# Changing a minibinder step by step against a GntR family regulator

An arginine on a loop marks this binding site, with more arginines and a lysine on the nearby helices. The target was a GntR family transcriptional regulator from Kitasatospora, and the binder was a 93-residue miniprotein.

Target sequence: MAESPINPSAPEWPYEQVAALLAEEIRAGKWTAGSLFATERDLSVRFGVARKTVRAALESLRADGLIYTIPRRGTFVEEPPASKNG

Starting binder: SEDDLYIFFKANIDDKEYAIIFDFIGNEIGFIEPLDDDGGPKTAIDKYIIVSDEEFDEIEKILIEDYGAVEISKEEFEDYEDKFDAYVAKLKQ

Folding the sequences together gives this model.
């Protein structure tokens, strides 16, 4: 059985938790670079959080350079940073 | 900037003041029904529709010209959204 990974009672804001989980997925290669990223609606359902929380998380991911948005075309996953040094 | 990703409006539709989001990231327009003084929206329905670029322009024109839409801040839209979400959360208990 799966439990929502977001804890609304944790000291981190829910949007920070969502952003951290998505960042981990992107860096782990679970999202193909240059592919279409999930929508606000899909992520809201997936994480069991309000759309506002997802909106803030997506803003954080864009600010960190992990995703980019082309208005009216969509949001896309950036190429991950250079591999870690051996 | 982030301002290019969304536009937020309020408009009077059927004598109710709706908060409206144009979401250029997801290509959606969302309509949030305000809570009545009686403690909840009469229908408890938010509505998101998928739209094309042309539909964004057409719906914006209709909202402004026919429904008196005015642009509001992200914070003002999110106040409406927070109240609606709190109401929905109560329905789930």
């Amino acid at each position: 059985m799966a439990e929502s990974p977001i804890n609304p009672s944790a000291p981190e804001w829910p949007y920070e938790q969502v952003a951290a989980l998505l960042a981990e997925e992107i860096r782990a290669g679970k999202w193909t670079a240059g592919s279409l990223f999930a929508t606000e609606r899909d992520l809201s359902v997936r994480f069991g959080v309000a759309r506002k929380t997802v909106r803030a998380a997506l803003e954080s991911l864009r600010a960190d350079g992990l995703i980019y948005t082309i208005p009216r075309r969509g949001t896309f996953v950036e190429e991950p940073p250079a591999s870690k040094n051996g | 900037s982030e301002d290019d990703l969304y536009i937020f409006f309020k408009a009077n539709i059927d004598d109710k003041e709706y908060a409206i989001i144009f979401d250029f990231i997801g290509n959606e327009i969302g309509f949030i029904e305000p809570l009545d003084d009686d403690g909840g929206p009469k229908t408890a329905i938010d509505k998101y529709i998928i739209v094309s670029d042309e539909e964004f322009d057409e719906i914006e024109k209709i909202l402004i010209e026919d429904y008196g839409a005015v642009e509001i801040s992200k914070e003002e839209f999110e106040d409406y959204e927070d109240k609606f979400d709190a109401y929905v959360a109560k329905l789930k208990q």

The structures and effects on binding described here were computed, so they are plausible estimates rather than measurements. Each step changed the template, meaning the best binder so far.

## 1. L5M + Y48F

The binder's loop residue L5 rested against target R62, T69 and P71, and its strand residue Y48 against target R51. The calculation had no preference, so the template stayed. M5 kept only R62, while F48 shifted to target R41. Both positions seemed to tolerate another hydrophobic side chain.

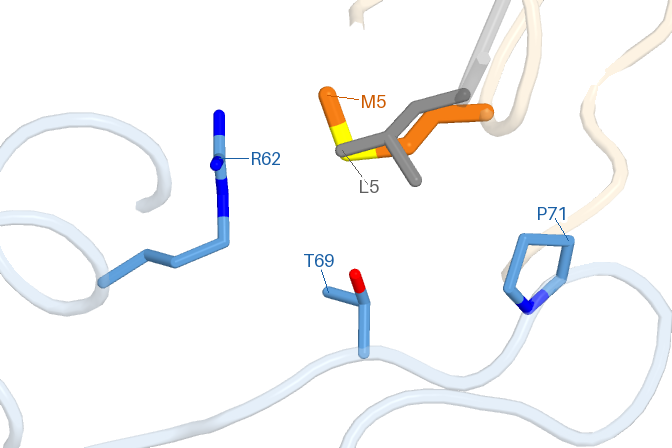
L5M beside target R62, T69 and P71, with the old side chain gray, the new one orange and target residues blue. Dashes in these pictures mark polar contacts in a single prediction; the text counts only contacts that most of the models share.

## 2. E28V + E81M

On the binder, strand residue E28 formed a salt bridge with target R51, and helix residue E81 with target R55. The pair was disfavored by the calculation. No reliable binding pose emerged. Losing charge pairing was the likely cause, though neither change was tested alone.

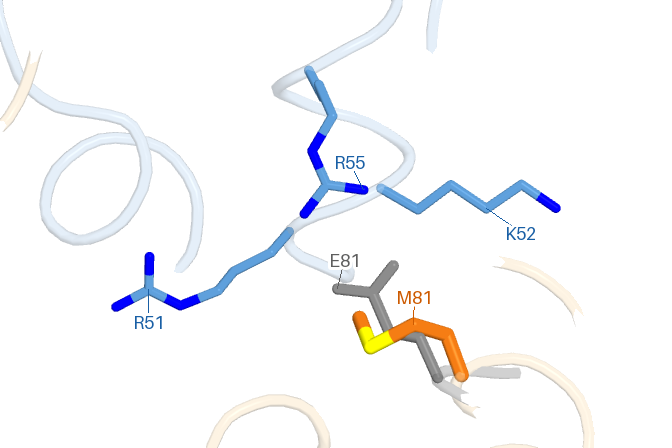
E81M overlaid on the template's pose, near target R51, K52 and R55.

## 3. I25F

I25, in a binder loop, lay against target T69. The calculation disfavored phenylalanine here. The binder could not be placed with confidence, perhaps because a rigid ring did not fit where isoleucine had.

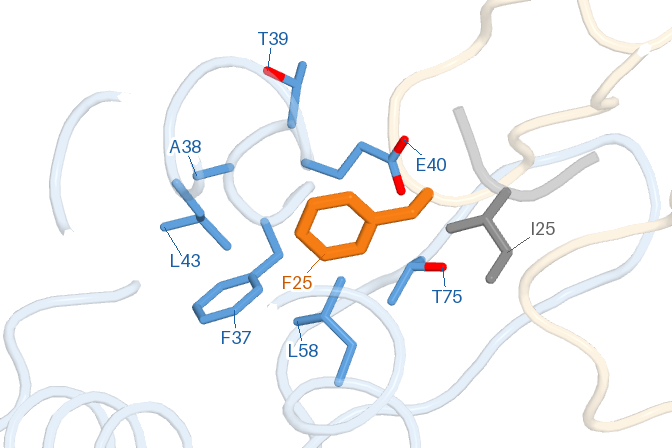
I25F with target residues including F37, T39, E40 and L58.

## 4. L5D + D53Y

Binder L5 touched target R62, T69 and P71, while D53, in the binder's first helix, touched the target's loop arginine, R72. This combination was disfavored, and its pose was uncertain. Putting a short, charged side chain where leucine had packed may have been costly, but the tyrosine could also have contributed.

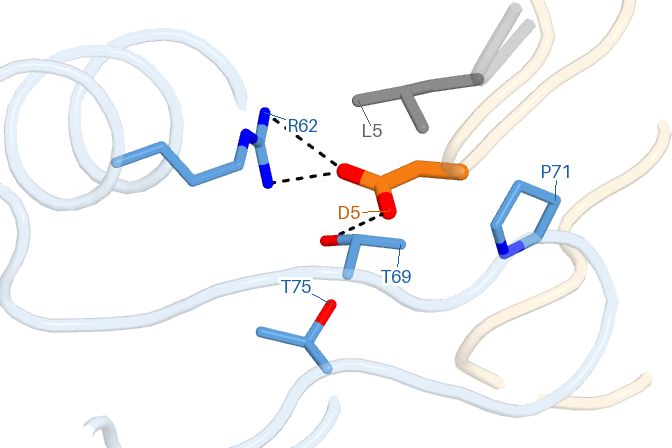
L5D with target R62, T69, P71 and T75.

## 5. L5V + F24Y

Binder L5 shared target P71 with loop residue F24, which also leaned on target R72 and hydrogen-bonded to it backbone to backbone. The variant came out level with the template and was not kept. V5 reached only target T69, and Y24 retained only its packing against R72, suggesting that some of the original contacts were dispensable.

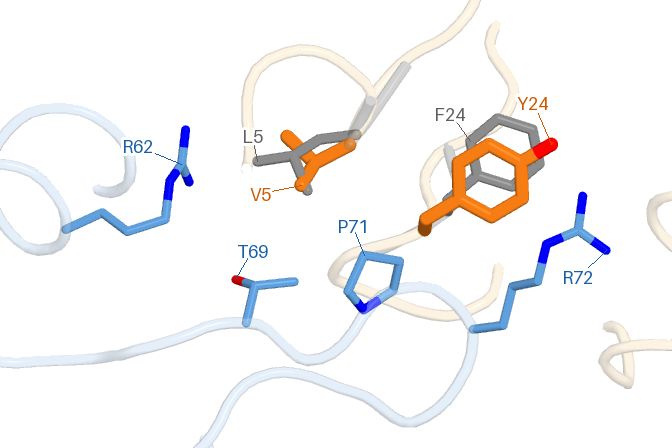
F24Y and L5V with target R62, T69, P71 and R72.

## 6. Y48Q + E78W

Binder Y48 lay against target R51, and E78, in the binder's second helix, touched target K52 and paired with target R55. The calculation favored the template over this variant, for which it found no dependable pose. Removing an aromatic surface, trading an acid for a bulky ring, or both could account for that.

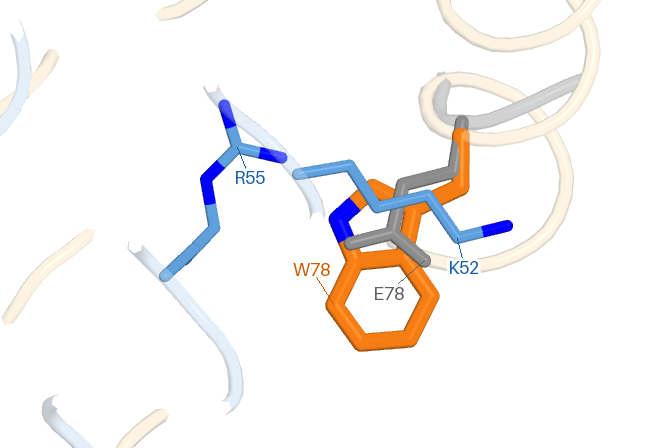
E78W superimposed on the template's pose, with target K52 and R55.

## 7. F24T + D53Y

Binder F24 and D53 both contacted target R72, and F24 also met target P71. Changing them together was disfavored. The binder's placement became unclear, possibly because threonine was too small to stand in for the ring.

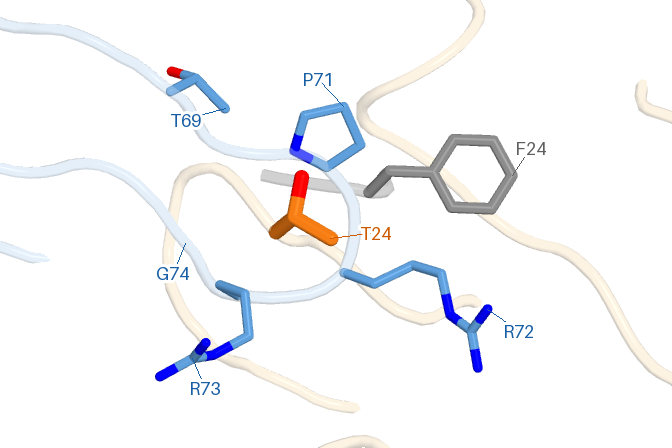
F24T with target T69, P71, R72, R73 and G74.

## 8. D4E + G26D

In the binder's loops, D4 grazed target P71, and G26 had no lasting contact. The calculation favored the pair, and both changes entered the template.

E4 still only grazed P71, but D26 settled against target T39 and hydrogen-bonded to the backbone of target E40, despite the nearby like charge. Target R72 switched its salt bridge from binder D57 to D53, and binder F24 left P71. The new hydrogen bond probably helped, since a carboxylate is a good acceptor for a backbone amide, although G26D was not isolated.

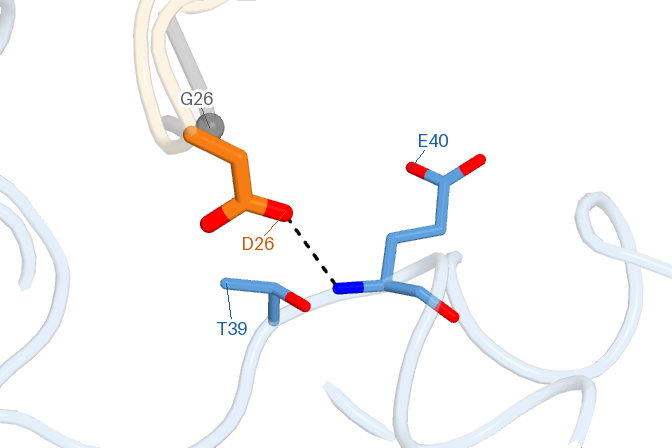
G26D beside target T39 and E40.

## 9. E78N + E81R

In this template, binder E78 touched target K52, and E81 formed a salt bridge with target R55. The variant was strongly disfavored and yielded no trustworthy pose. With one acid neutralized and the other turned positive, the binder's helix presumably no longer complemented this basic patch.

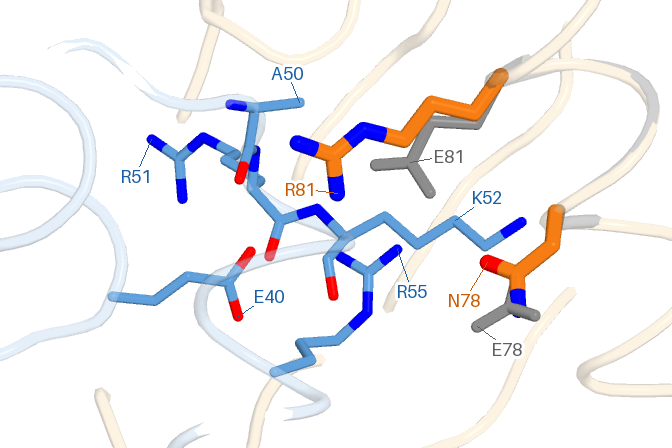
E78N and E81R overlaid on the template's pose, near target R51, K52 and R55.

## 10. N27E + D53Y

Binder strand residue N27 skimmed target R72, while D53 packed and formed a salt bridge with it. The calculation was indifferent, and the template stood. E27 remained marginal, Y53 kept the packing without the bridge, and binder D82 gained packing against target K52. This tolerance of tyrosine hinted that L5D and F24T were the liabilities in steps 4 and 7, though the template had since changed.

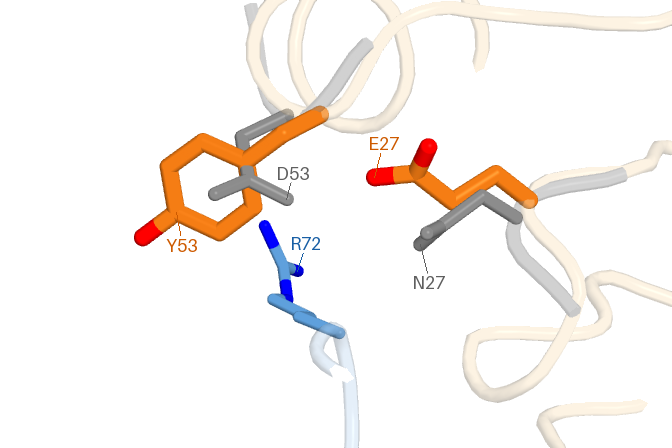
D53Y and N27E around target R72.

## 11. I7K

I7, in the binder's first strand, made no persistent contact with the target. Lysine was favored by the calculation and carried forward. K7 made no such contact either, but binder D26 no longer sat close to the like charge of target E40. The effect may have been indirect, as the contacts offered no clear explanation.

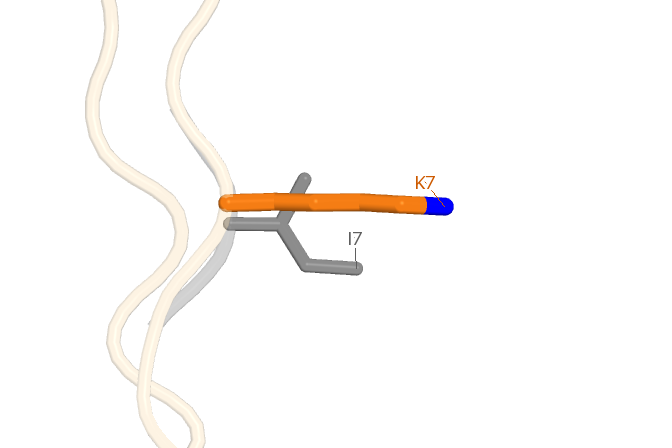
I7K, with no target residue near enough to draw.

## 12. D26T + F56Y

Binder D26 held target T39 and the E40 backbone, while F56, in the binder's first helix, brushed target R72. The calculation disfavored this pair by a wide margin.

T26 kept T39 but lost the hydrogen bond, and Y56 packed against R72. Binder E28 and Y48 lost their hold on target R51. New contacts from binder E2 and L5 to target R62, and from binder Y6 to target E40, apparently could not compensate.

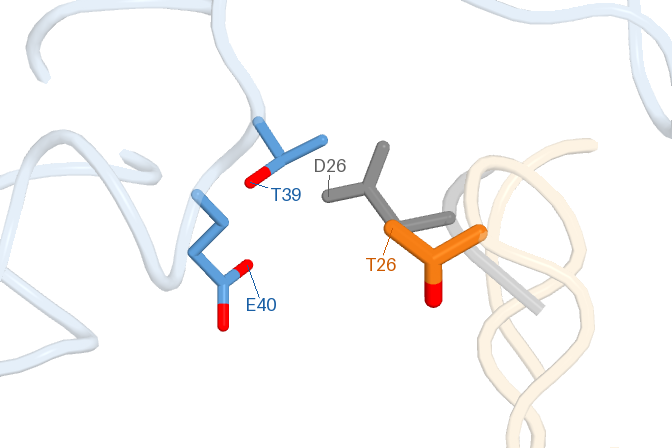
D26T beside target T39 and E40.

## 13. Y18W + D23N

In the binder's second strand, Y18 had no steady partner on the target, and D23 sat near the like charge of target E40. This variant was favored and became the template. W18 stayed out of the interface, while N23 hydrogen-bonded to E40. Replacing a repelling acid with a similarly sized hydrogen-bond donor was the likeliest reason, though W18 may have played a part.

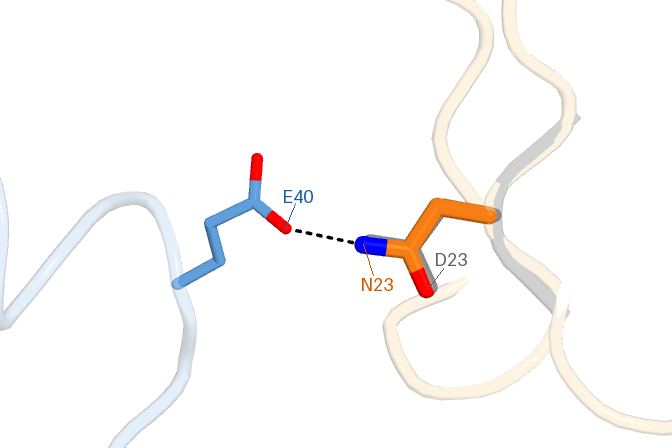
D23N beside target E40.

## 14. L5F + F56L

Binder L5 now touched target T69 and P71, and F56 only just reached target R72. The calculation favored the changes, and both were kept.

F5 spanned target R62, T69 and P71, while L56 remained peripheral. Binder E2 regained its salt bridge to R62, along with contact with the like-charged target E59. Binder D26 eased away from the charge of target E40, and binder D53 lost its bridge to R72. The broader ring plausibly covered its patch better, but its share could not be separated from that of F56L.

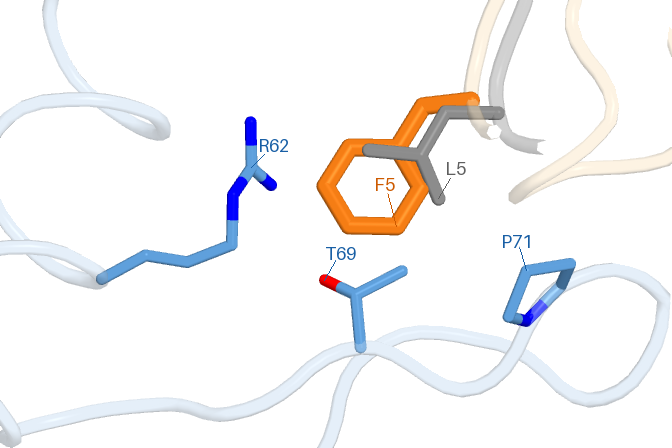
L5F with target R62, T69 and P71.

## 15. E4K + E81K

Binder E4 rested on target P71, and E81 paired with target R55. The double charge reversal was heavily disfavored. Neither lysine found a stable contact, and binder E2 lost target E59 and R62. As in step 9, positive charge seemed poorly suited to this arginine-rich surface.

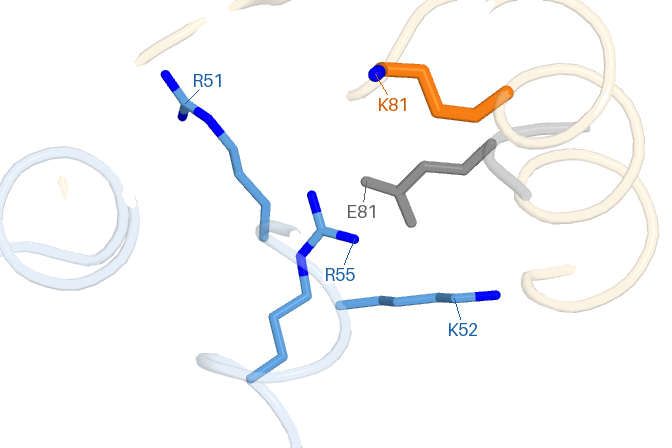
E81K with target R51, K52 and R55.

## 16. Y48L + E81D

Binder Y48 lay against target R51 and made a backbone hydrogen bond with target R41, while E81 bridged to target R55. The calculation strongly disfavored the result.

L48 merely packed against R41, and D81 scarcely reached target K52 and R55. Binder E78 lost its bridge to R55 and D82 its packing against K52, although binder Y6 gained a hydrogen bond to target E40. Reach may therefore matter as well as charge at position 81, but the lost ring could also be responsible.

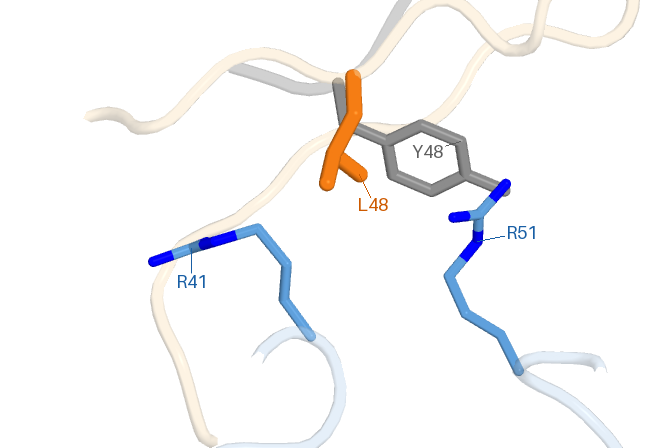
Y48L with target R41 and R51.

## 17. F5L + E28V

Binder F5 covered target R62, T69 and P71, and E28, though near target E40, formed salt bridges with target R41 and R51. This step was sharply disfavored, leaving no credible pose. Because leucine had served in earlier templates, suspicion fell mainly on E28V, which was also part of step 2.

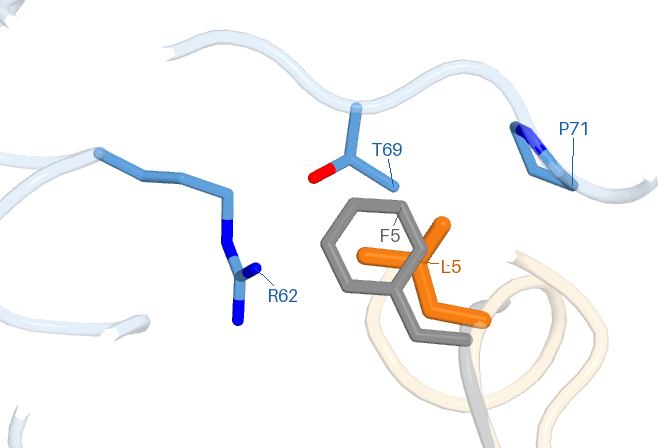
F5L laid over the template's pose, with target R62, T69 and P71.

## 18. I25M + D53E

Binder I25 nestled against target T69 and G74, and D53 met target R72 through packing and a backbone hydrogen bond. Neither favored nor disfavored, the variant was set aside. M25 kept T69, E53 kept only the packing, and binder N27 gained a hydrogen bond to the R72 backbone. Flexible methionine may have adapted where phenylalanine could not.

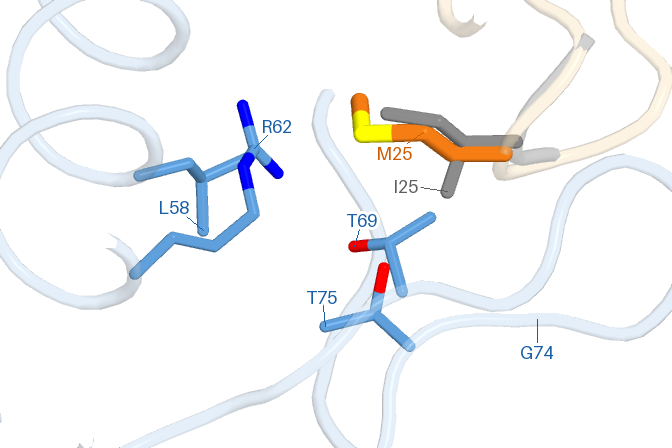
I25M with target L58, R62, T69, G74 and T75.

## What this target wants from a binder

The best design came from step 14 and carried D4E + L5F + I7K + Y18W + D23N + G26D + F56L. The calculation favored it greatly over the start and predicted its interface with confidence.

Final binder: SEDEFYKFFKANIDDKEWAIIFNFIDNEIGFIEPLDDDGGPKTAIDKYIIVSDEELDEIEKILIEDYGAVEISKEEFEDYEDKFDAYVAKLKQ

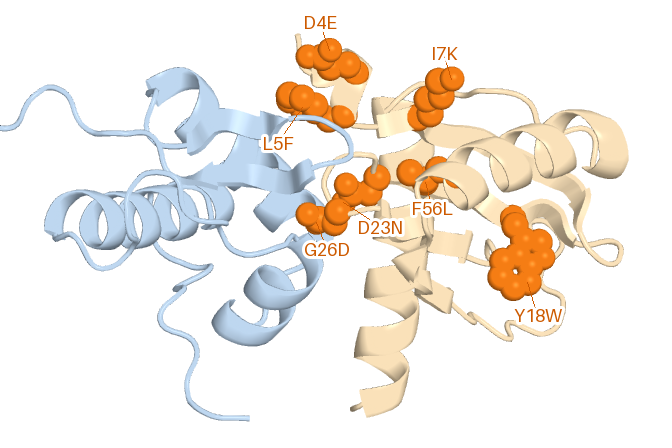
The final complex, with the target pale blue, the binder pale orange and side chains that differ from the start as orange spheres.

The predictions favor acids facing the target's basic helices: binder E28 at target R41 and R51, and binder E78, E81 and D82 at target K52 and R55. Around the target's acidic E40, they favor a neutral hydrogen-bond donor at binder position 23 and an aspartate at 26 that reaches the backbone.

Against the target's R62, T69, P71 and R72, they favor hydrophobic packing, with phenylalanine at binder position 5, an aromatic ring at 24, and isoleucine or methionine at 25. A ring also appears to suit binder position 48, beside target R41 and R51. Binder position 53 is more permissive, and lysine at 7 is favored without any direct contact.

The predictions argue against positive charge or a shorter side chain at binder position 81, removing the acids at 26, 28 or 78, losing the rings at 24 or 48, an acid at 5, and phenylalanine at 25. Only the last was tested alone, so the others remain inferences from paired changes.